User: How does this 67-residue minibinder sit on its target, an RNase H type-1 domain-containing protein from Acorus?

Target, possibly a single domain: MPLIVLWEPPCDGWLKLNTDGSLADDRGGYGALIRNERAEYVMGIAGRLDLPSINLLELKAIEQGVWLARSIEAARVWIESDSTTALAWLCGKGKVPWTALRSLRSTHHGLAQMEDWKATHIHREGNTPADLLAAYQSIKGETKVQPNQLWHEISKAIVEDKLMQGYSRIR

Starting design: MKEELLNFDKLSIEEYYNLFVAYAADLGIDPENLDPEKIAKELKKNRDQFKEFLLEDIDFFIKVLEQ

The predicted pose of the binder on its target:
């Protein structure tokens, strides 16, 4: 019987930042989205970086997501990633490659401007909207994704996350 | 003086490594977590990438070199 992994909205006063990287056939991308305590989409970002490691793409997603949160003046951000490696790096743990150091400094600089933050792991199955944004390869460079610019599959995944909240409380 | 401090072509591999150690320490990363052997190997192969890294955070590295 498969375990159902469900996304949950943040506590009141927090914004939740879900992030993901994608690397397929040497094509790389990153995506991040921000949702509020009512599970409503606030803003997202998607970008393309060819041929980087998946762990660096995961960190890039966190970095750009943090600066997206800064751009909307988020006070408190709850970061979620399915990359235990990128989360460990964010906390100064594990073997940190030199190629990650710039993104880590940029991320910490953005987080230092917030009133509070935390970062936790989420399984891939609970991170579908971020995965879809990271796989969005038709954009050159990086683009902000406004609520009225969400394509159908992402909007559907966001609605599904909101509707499934009651189910997780049973388990 | 900044230009002289930033003559990246004249920095030794050890000097580059020490700049990355200082950078990591500012982030609260233990130098033991940087994998020095991998950094040294990549510095021999990818010096232009390391130069780009230093230039992107040039004010930090100027401060370190002035110490």
């Amino acid at each position: 019987m498969p375990l159902i992994v469900l996304w949950e909205p943040p506590c009141d006063g927090w914004l939740k930042l879900n992030t993901d990287g994608s690397l397929a056939d040497d094509r790389g991308g990153y995506g991040a989205l921000i949702r509020n305590e009512r599970a409503e989409y606030v803003m997202g970002i998607a970008g393309r970086l060819d041929l980087p490691s998946i762990n660096l793409l995961e960190l890039k997603a966190i970095e750009q997501g943090v600066w997206l949160a800064r751009s909307i003046e988020a006070a408190r951000v709850w970061i979620e990633s399915d990359s235990t490696t990128a989360l460990a790096w964010l906390c100064g743990k594990g073997k940190v490659p030199w190629t990650a150091l710039r993104s880590l400094r940029s991320t910490h600089h953005g987080l230092a401007q917030m009133e509070d933050w935390k970062a936790t792991h989420i399984h891939r199955e609970g991170n579908t909207p971020a995965d879809l944004l990271a796989a969005y390869q038709s954009i050159k460079g990086e683009t902000k994704v406004q609520p009225n610019q969400l394509w159908h599959e992402i909007s559907k995944a966001i609605v599904e996350d909101k509707l499934m909240q009651g189910y997780s409380r049973i388990r | 003086m900044k230009e002289e401090l930033l003559n990246f072509d004249k920095l030794s591999i050890e000097e580059y490594y020490n700049l990355f150690v200082a950078y990591a320490a500012d982030l609260g990363i233990d130098p033991e977590n940087l994998d020095p052997e991998k950094i040294a190997k990549e510095l021999k192969k990818n010096r232009d990438q390391f130069k780009e890294f230093l230039l992107e955070d040039i004010d930090f590295f100027i401060k370190v070199l002035e110490q």

Expert: All structures and binding effects here come from computation, not measurement. The binder's second and third helices cover a target helix bearing Trp98, Leu101, Arg102 and Arg105, with hydrophobic side chains around the first two and acids beside the arginines. The loop between those binder helices follows the target's loop from Gly92 to Val96. Residues numbered above 67 are always the target's, and this design is the initial baseline.

User: Binder loop residues Ile29 and Leu34 rest on the target's Val96 and Leu101, respectively. I only have budget for variants predicted to improve binding. Does p.Ile29Val/p.Leu34Ile qualify?

Expert: It doesn't; predicted binding drops sharply, with no reliable pose. Two beta-branched replacements may disturb the loop's fit, but their effects can't be separated here.

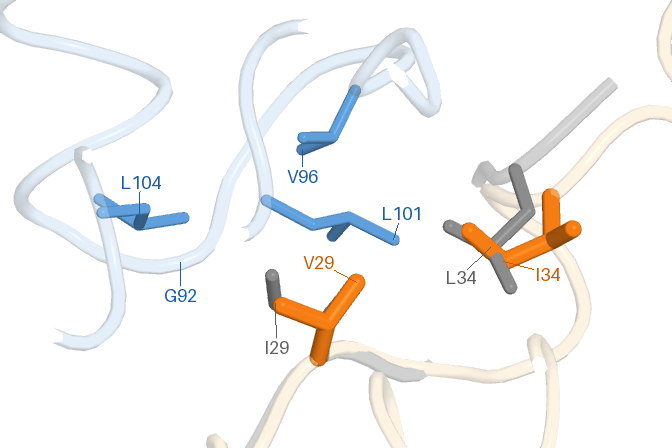
The p.Ile29Val/p.Leu34Ile site near target Val96 and Leu101, with old side chains gray, new ones orange and target residues blue. Each close-up shows one of several predicted models, with close polar atoms joined by dashes; the description keeps to bonds found in a majority of the models.

User: Neither Phe8 nor Asp30, both in binder loops, touches the target consistently. Would p.Phe8Leu/p.Asp30Ser be considered affinity-maturing?

Expert: No, it severely erodes predicted affinity, leaving the binder's placement uncertain. Lost contacts don't explain that, and neither substitution can be singled out.

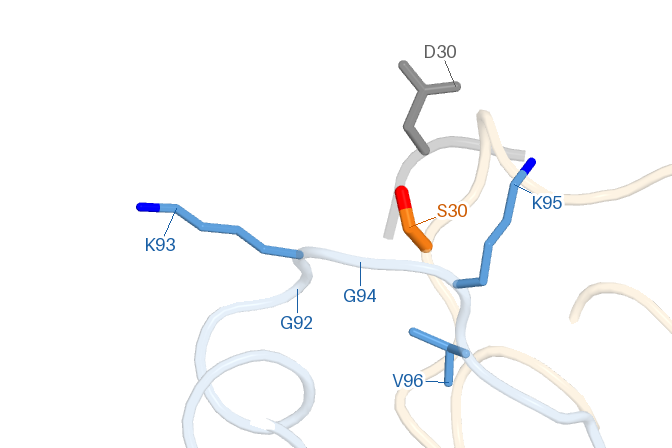
The p.Asp30Ser substitution, overlaid on the earlier pose, beside target residues Gly92 to Val96.

User: Tell me what p.Leu34Val alone does to affinity, given that leucine's contact with Leu101.

Expert: It lowers predicted affinity greatly, and no dependable pose emerges. Valine is a carbon shorter, so this baseline may rely on leucine's reach.

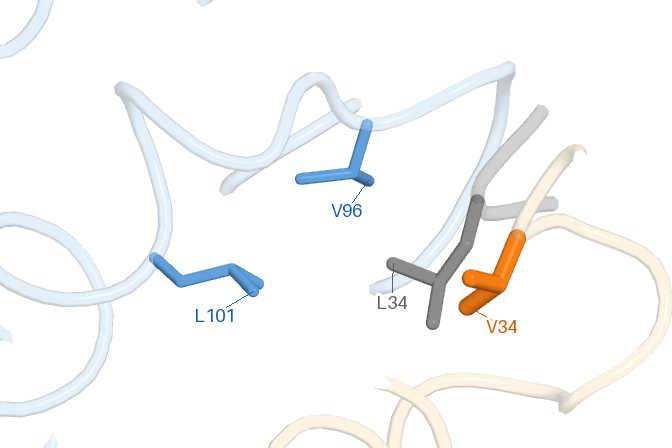
The p.Leu34Val substitution with target Val96 and Leu101.

User: Phe20, in the binder's second helix, lies against Trp98. Suppose p.Phe20Tyr were present. Would this become a poorer binder?

Expert: Yes, a far poorer one in the predictions, without a settled pose. The added hydroxyl may be costly to bury in hydrophobic surroundings.

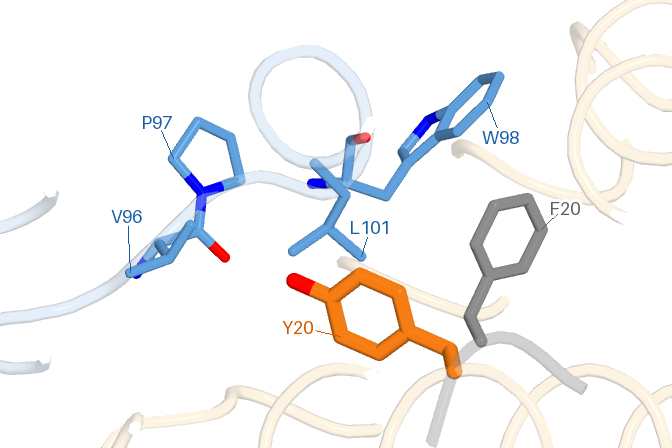
The p.Phe20Tyr substitution near target Val96, Pro97, Trp98 and Leu101.

User: Asp57, in the loop after the binder's third helix, forms a salt bridge with Arg105. Does p.Asp57Tyr earn a place in my budget?

Expert: It doesn't; computed binding falls steeply, and the arrangement becomes unclear. A bulky neutral ring probably can't replace a negative charge beside arginine.

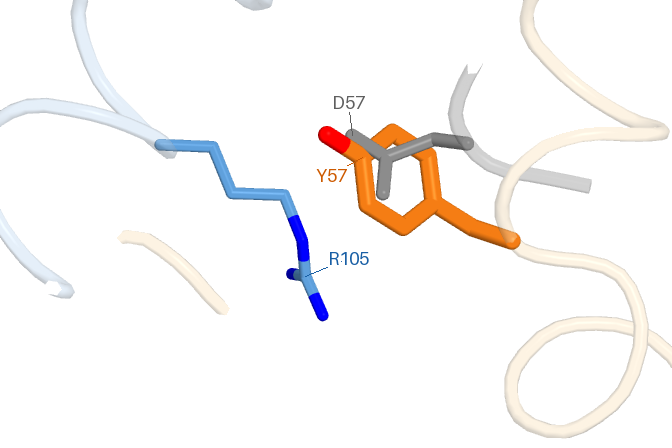
The p.Asp57Tyr substitution with target Arg105.

User: Phe50, in the third helix, also meets Trp98. Would p.Phe50Leu count as affinity maturation?

Expert: No, modelled affinity erodes badly, with no trustworthy pose. Leucine stays hydrophobic, but the site may need phenylalanine's flat shape.

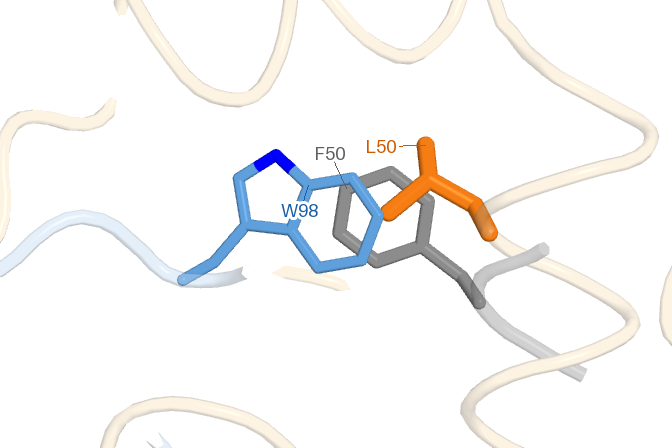
The p.Phe50Leu substitution with target Trp98.

User: A turn along that helix, Phe53 touches Trp98, Leu101 and Arg102. Tell me what p.Phe53Leu does to affinity.

Expert: It lowers it substantially in the predictions, and the binder finds no clear position. Leucine is plausibly too small to span those neighbours as the ring does.

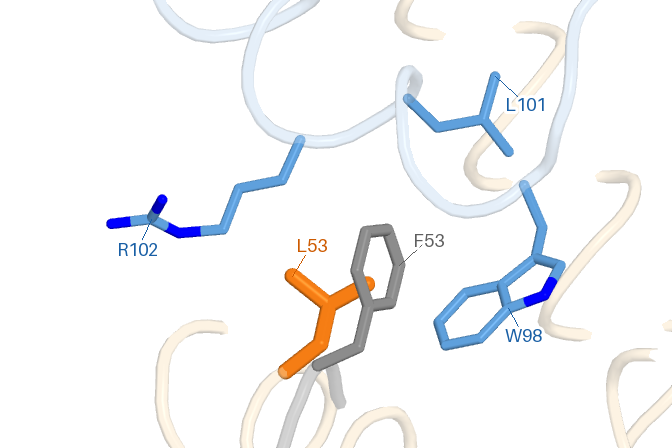
The p.Phe53Leu substitution, overlaid on the earlier pose, with target Trp98, Leu101 and Arg102.

User: Suppose p.Phe50Ala replaced the ring beside Trp98 with a methyl group. Would the binder be poorer?

Expert: Yes, predicted to be poorer, again without a reliable pose. That fits a need for the ring, though contacts don't explain why alanine costs less than leucine.

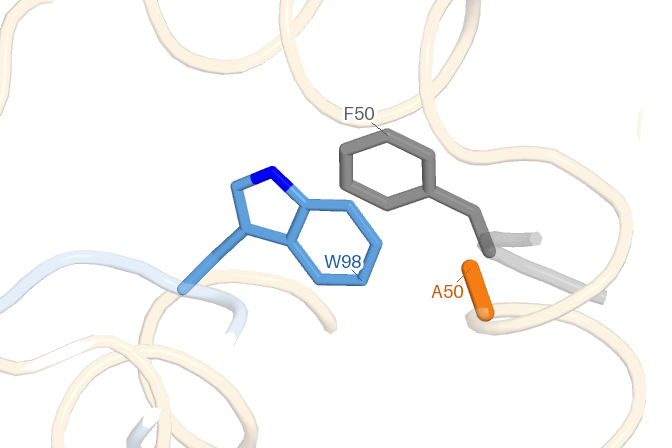
The p.Phe50Ala substitution, overlaid on the earlier pose, with target Trp98.

User: Binder loop residue Glu32 hydrogen-bonds to Lys95 through its backbone. Is p.Glu32Asp worth my budget?

Expert: It isn't; predicted binding goes down and the pose is uncertain. The charge is conserved, so aspartate's different backbone preferences may be responsible.

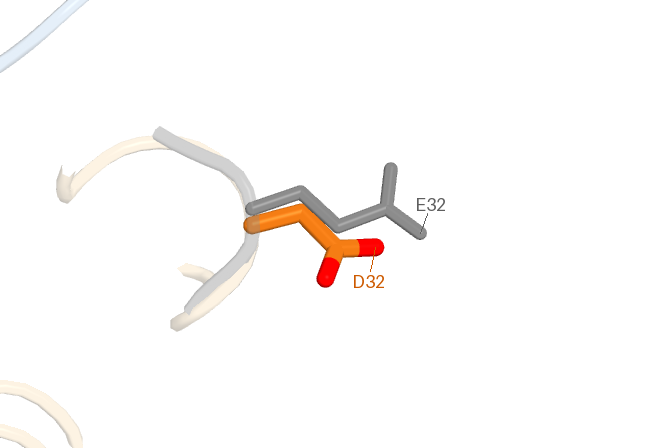
The p.Glu32Asp substitution, with no target residue close enough to draw.

User: Asn7 sits in an early binder loop, with no consistent target contact. Would p.Asn7Gly mature affinity?

Expert: No, computed affinity erodes heavily, and no convincing pose appears. Glycine might loosen the fold, but the contacts offer no explanation. The starting design remains the baseline.

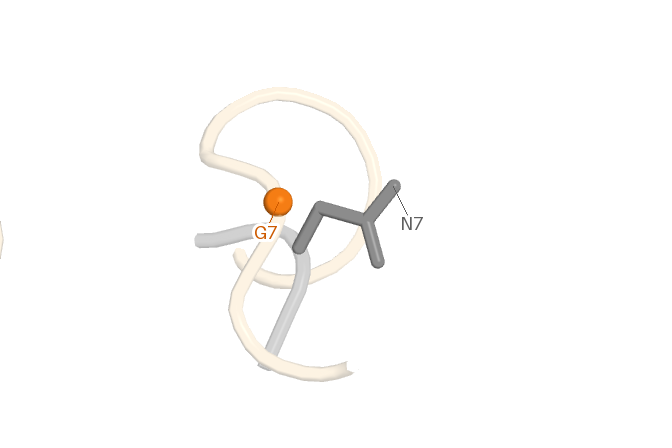
The p.Asn7Gly substitution, with no target residue near enough to show.

User: Asp30 has no regular target partner, while Glu42, in the third helix, hydrogen-bonds to Trp98. Tell me what p.Asp30Ala/p.Glu42Asp does to affinity.

Expert: It raises predicted affinity greatly, and this design becomes the baseline. Ala30 still makes no lasting contact, while Asp42 keeps the hydrogen bond and also presses against Trp98. New hydrogen bonds join binder Asn33 to the Gly94 backbone, and the Phe53 backbone to Arg102. The shorter acid may let the tryptophan sit closer, but neither substitution can take the credit alone.

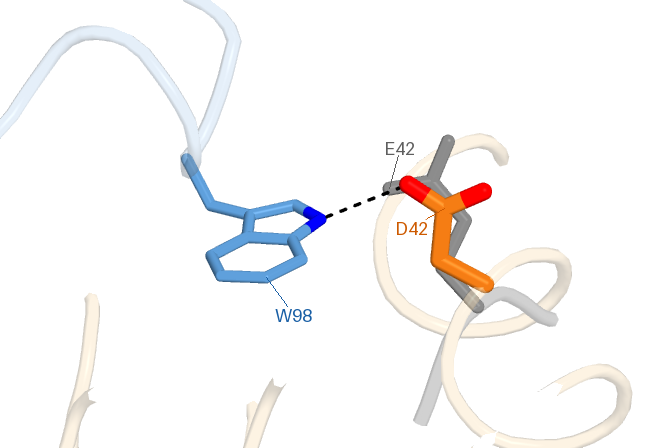
The p.Glu42Asp substitution with target Trp98.

User: In this baseline, Phe50 only grazes Trp98. Suppose p.Phe50Tyr were added. Would binding suffer?

Expert: Yes, severely, by prediction, with no well-defined pose. Since smaller and more polar replacements all lose, phenylalanine may be a close fit that also supports the binder's own packing.

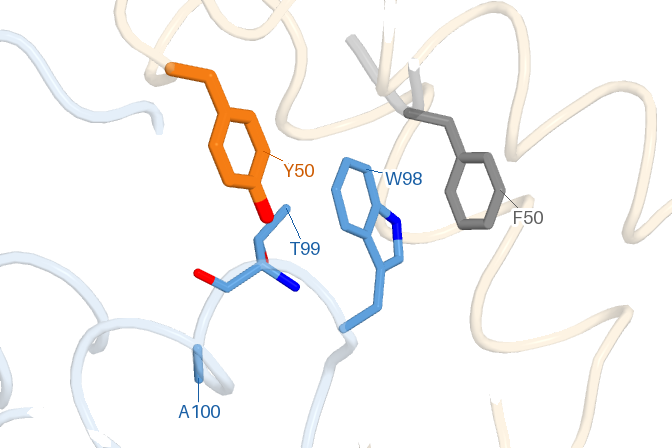
The p.Phe50Tyr substitution, overlaid on the earlier pose, near target Trp98, Thr99 and Ala100.

User: Leu27, in the second helix, now leans on Arg105. With my budget limited to predicted gains, does p.Leu27Phe qualify?

Expert: It qualifies; predicted binding goes up, making this the baseline. Phe27 reaches Leu101, Leu104, Arg105 and His108, although binder Ile29 loses Val96. The broader ring seems to cover more of the target helix, including the nonpolar stem of the arginine.

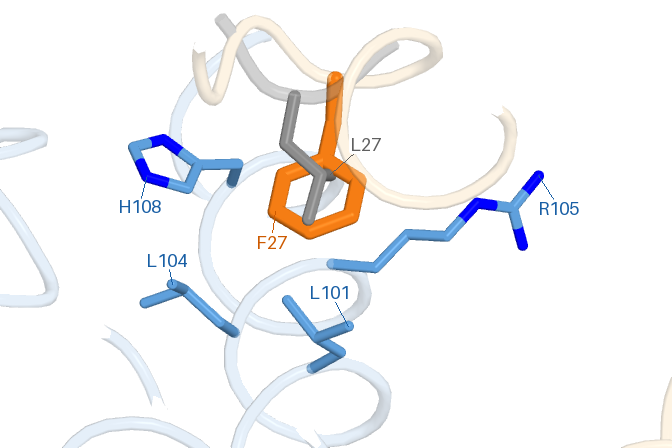
The p.Leu27Phe substitution with target Leu101, Leu104, Arg105 and His108.

User: Next door, Asp26 makes a salt bridge with Arg105, while binder loop residue Asp35 brushes Lys95 and Val96. Would p.Asp26Thr/p.Asp35Ser be affinity-maturing?

Expert: No, it erodes predicted affinity drastically and leaves the pose unresolved. Removing two acids from beside basic residues is a plausible cause, though their shares are unknown.

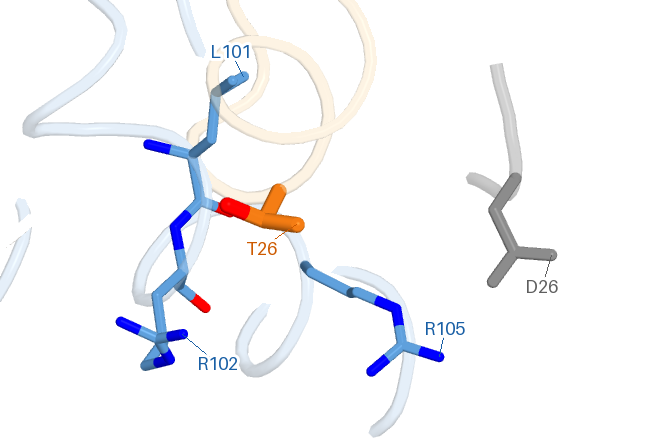
The p.Asp26Thr substitution, overlaid on the earlier pose, with target Leu101, Arg102 and Arg105.

User: Phe20 now contacts both Trp98 and Leu101. Tell me what p.Phe20Leu does to affinity.

Expert: It leaves predicted affinity about unchanged, so the baseline keeps Phe20. Leu20 retains Trp98, and binder Ala24 picks up the Leu101 contact. Together with the tyrosine result on the earlier baseline, this suggests that being nonpolar matters more here than being aromatic.

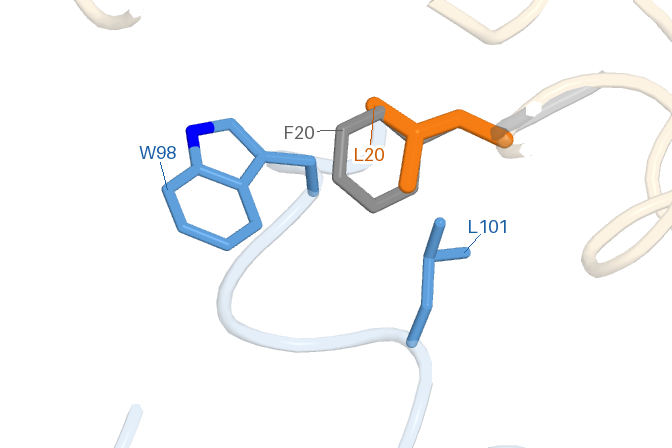
The p.Phe20Leu substitution with target Trp98 and Leu101.

User: Leu34 still rests on Leu101. Suppose p.Leu34Val were present in the current baseline. Would it be a poorer binder?

Expert: No, a better one in the predictions, and it becomes the baseline. Val34 gives up Leu101 and only skims Val96, while binder Asn33 gains Lys93 and binder Gln49 loses Trp98. The same substitution is very damaging in the starting design. Perhaps the intervening changes secure the interface enough for the loop to resettle around a smaller residue, though the contacts don't establish that.

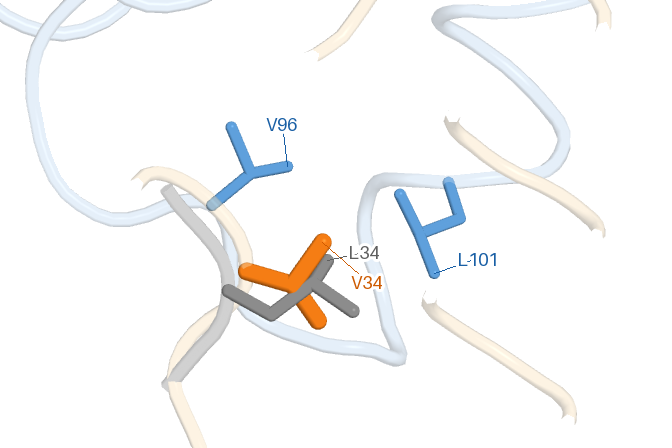
The p.Leu34Val substitution beside target Val96 and Leu101.

User: Phe27 now lies across Leu104, Arg105 and His108. Does p.Phe27Trp qualify for my budget?

Expert: It doesn't; modelled binding goes down, so Phe27 stays. Trp27 touches the same residues, while Asn33 loses Lys93. The extra bulk gains no partner and may displace the loop, suggesting that phenylalanine's size suits this spot better than leucine's or tryptophan's.

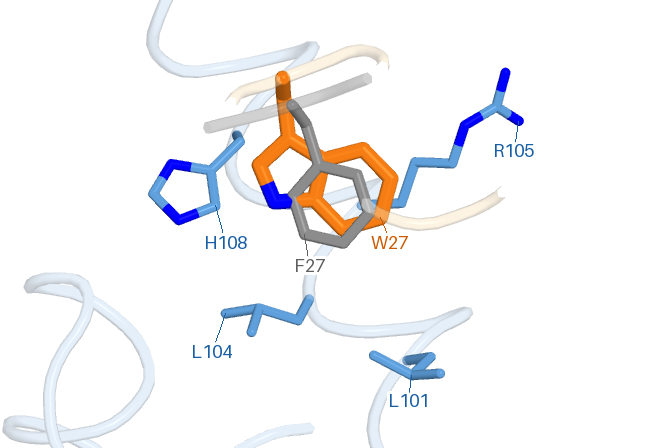
The p.Phe27Trp substitution with target Leu101, Leu104, Arg105 and His108.

User: Which design comes out best overall?

Expert: The one carrying p.Leu27Phe/p.Asp30Ala/p.Leu34Val/p.Glu42Asp. It is predicted to bind far better than the start, with a confidently modelled interface.

Its sequence is: MKEELLNFDKLSIEEYYNLFVAYAADFGIAPENVDPEKIAKDLKKNRDQFKEFLLEDIDFFIKVLEQ

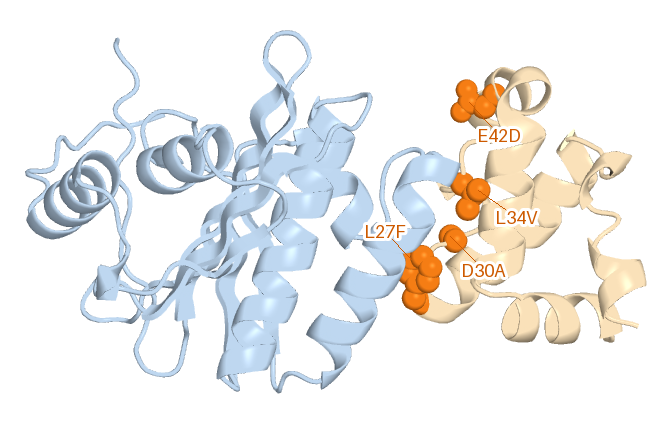
The whole final complex, with the target pale blue, the binder pale orange and side chains that differ from the start as orange spheres.

User: What does this target want from a binder?

Expert: The predictions favor a hydrophobic enclosure for the target's Trp98 and Leu101. That means phenylalanine at binder positions 50 and 53 and a nonpolar residue, phenylalanine or leucine, at 20, supported by Tyr23 and Ile39. Asp42 adds a hydrogen bond to Trp98, though its benefit is seen only alongside Ala30. At 27, phenylalanine is favored for covering Leu104, Arg105 and His108.

They also favor acids facing the target's arginines: in the best design, Asp26 pairs with Arg105, while Glu56 and Asp57 pair with Arg102. Along the target's loop, binder Asn33 and Asp35 both make backbone hydrogen bonds with Val96, and valine between them is favored only with the other retained substitutions present.

The predictions argue against tyrosine at 20 or 50, smaller side chains at 50 or 53, tryptophan at 27, and stripping acids from the interface. Even changes with no direct side-chain contact, such as p.Asn7Gly or p.Glu32Asp, can cost predicted affinity, so each substitution needs judging in the design that will carry it.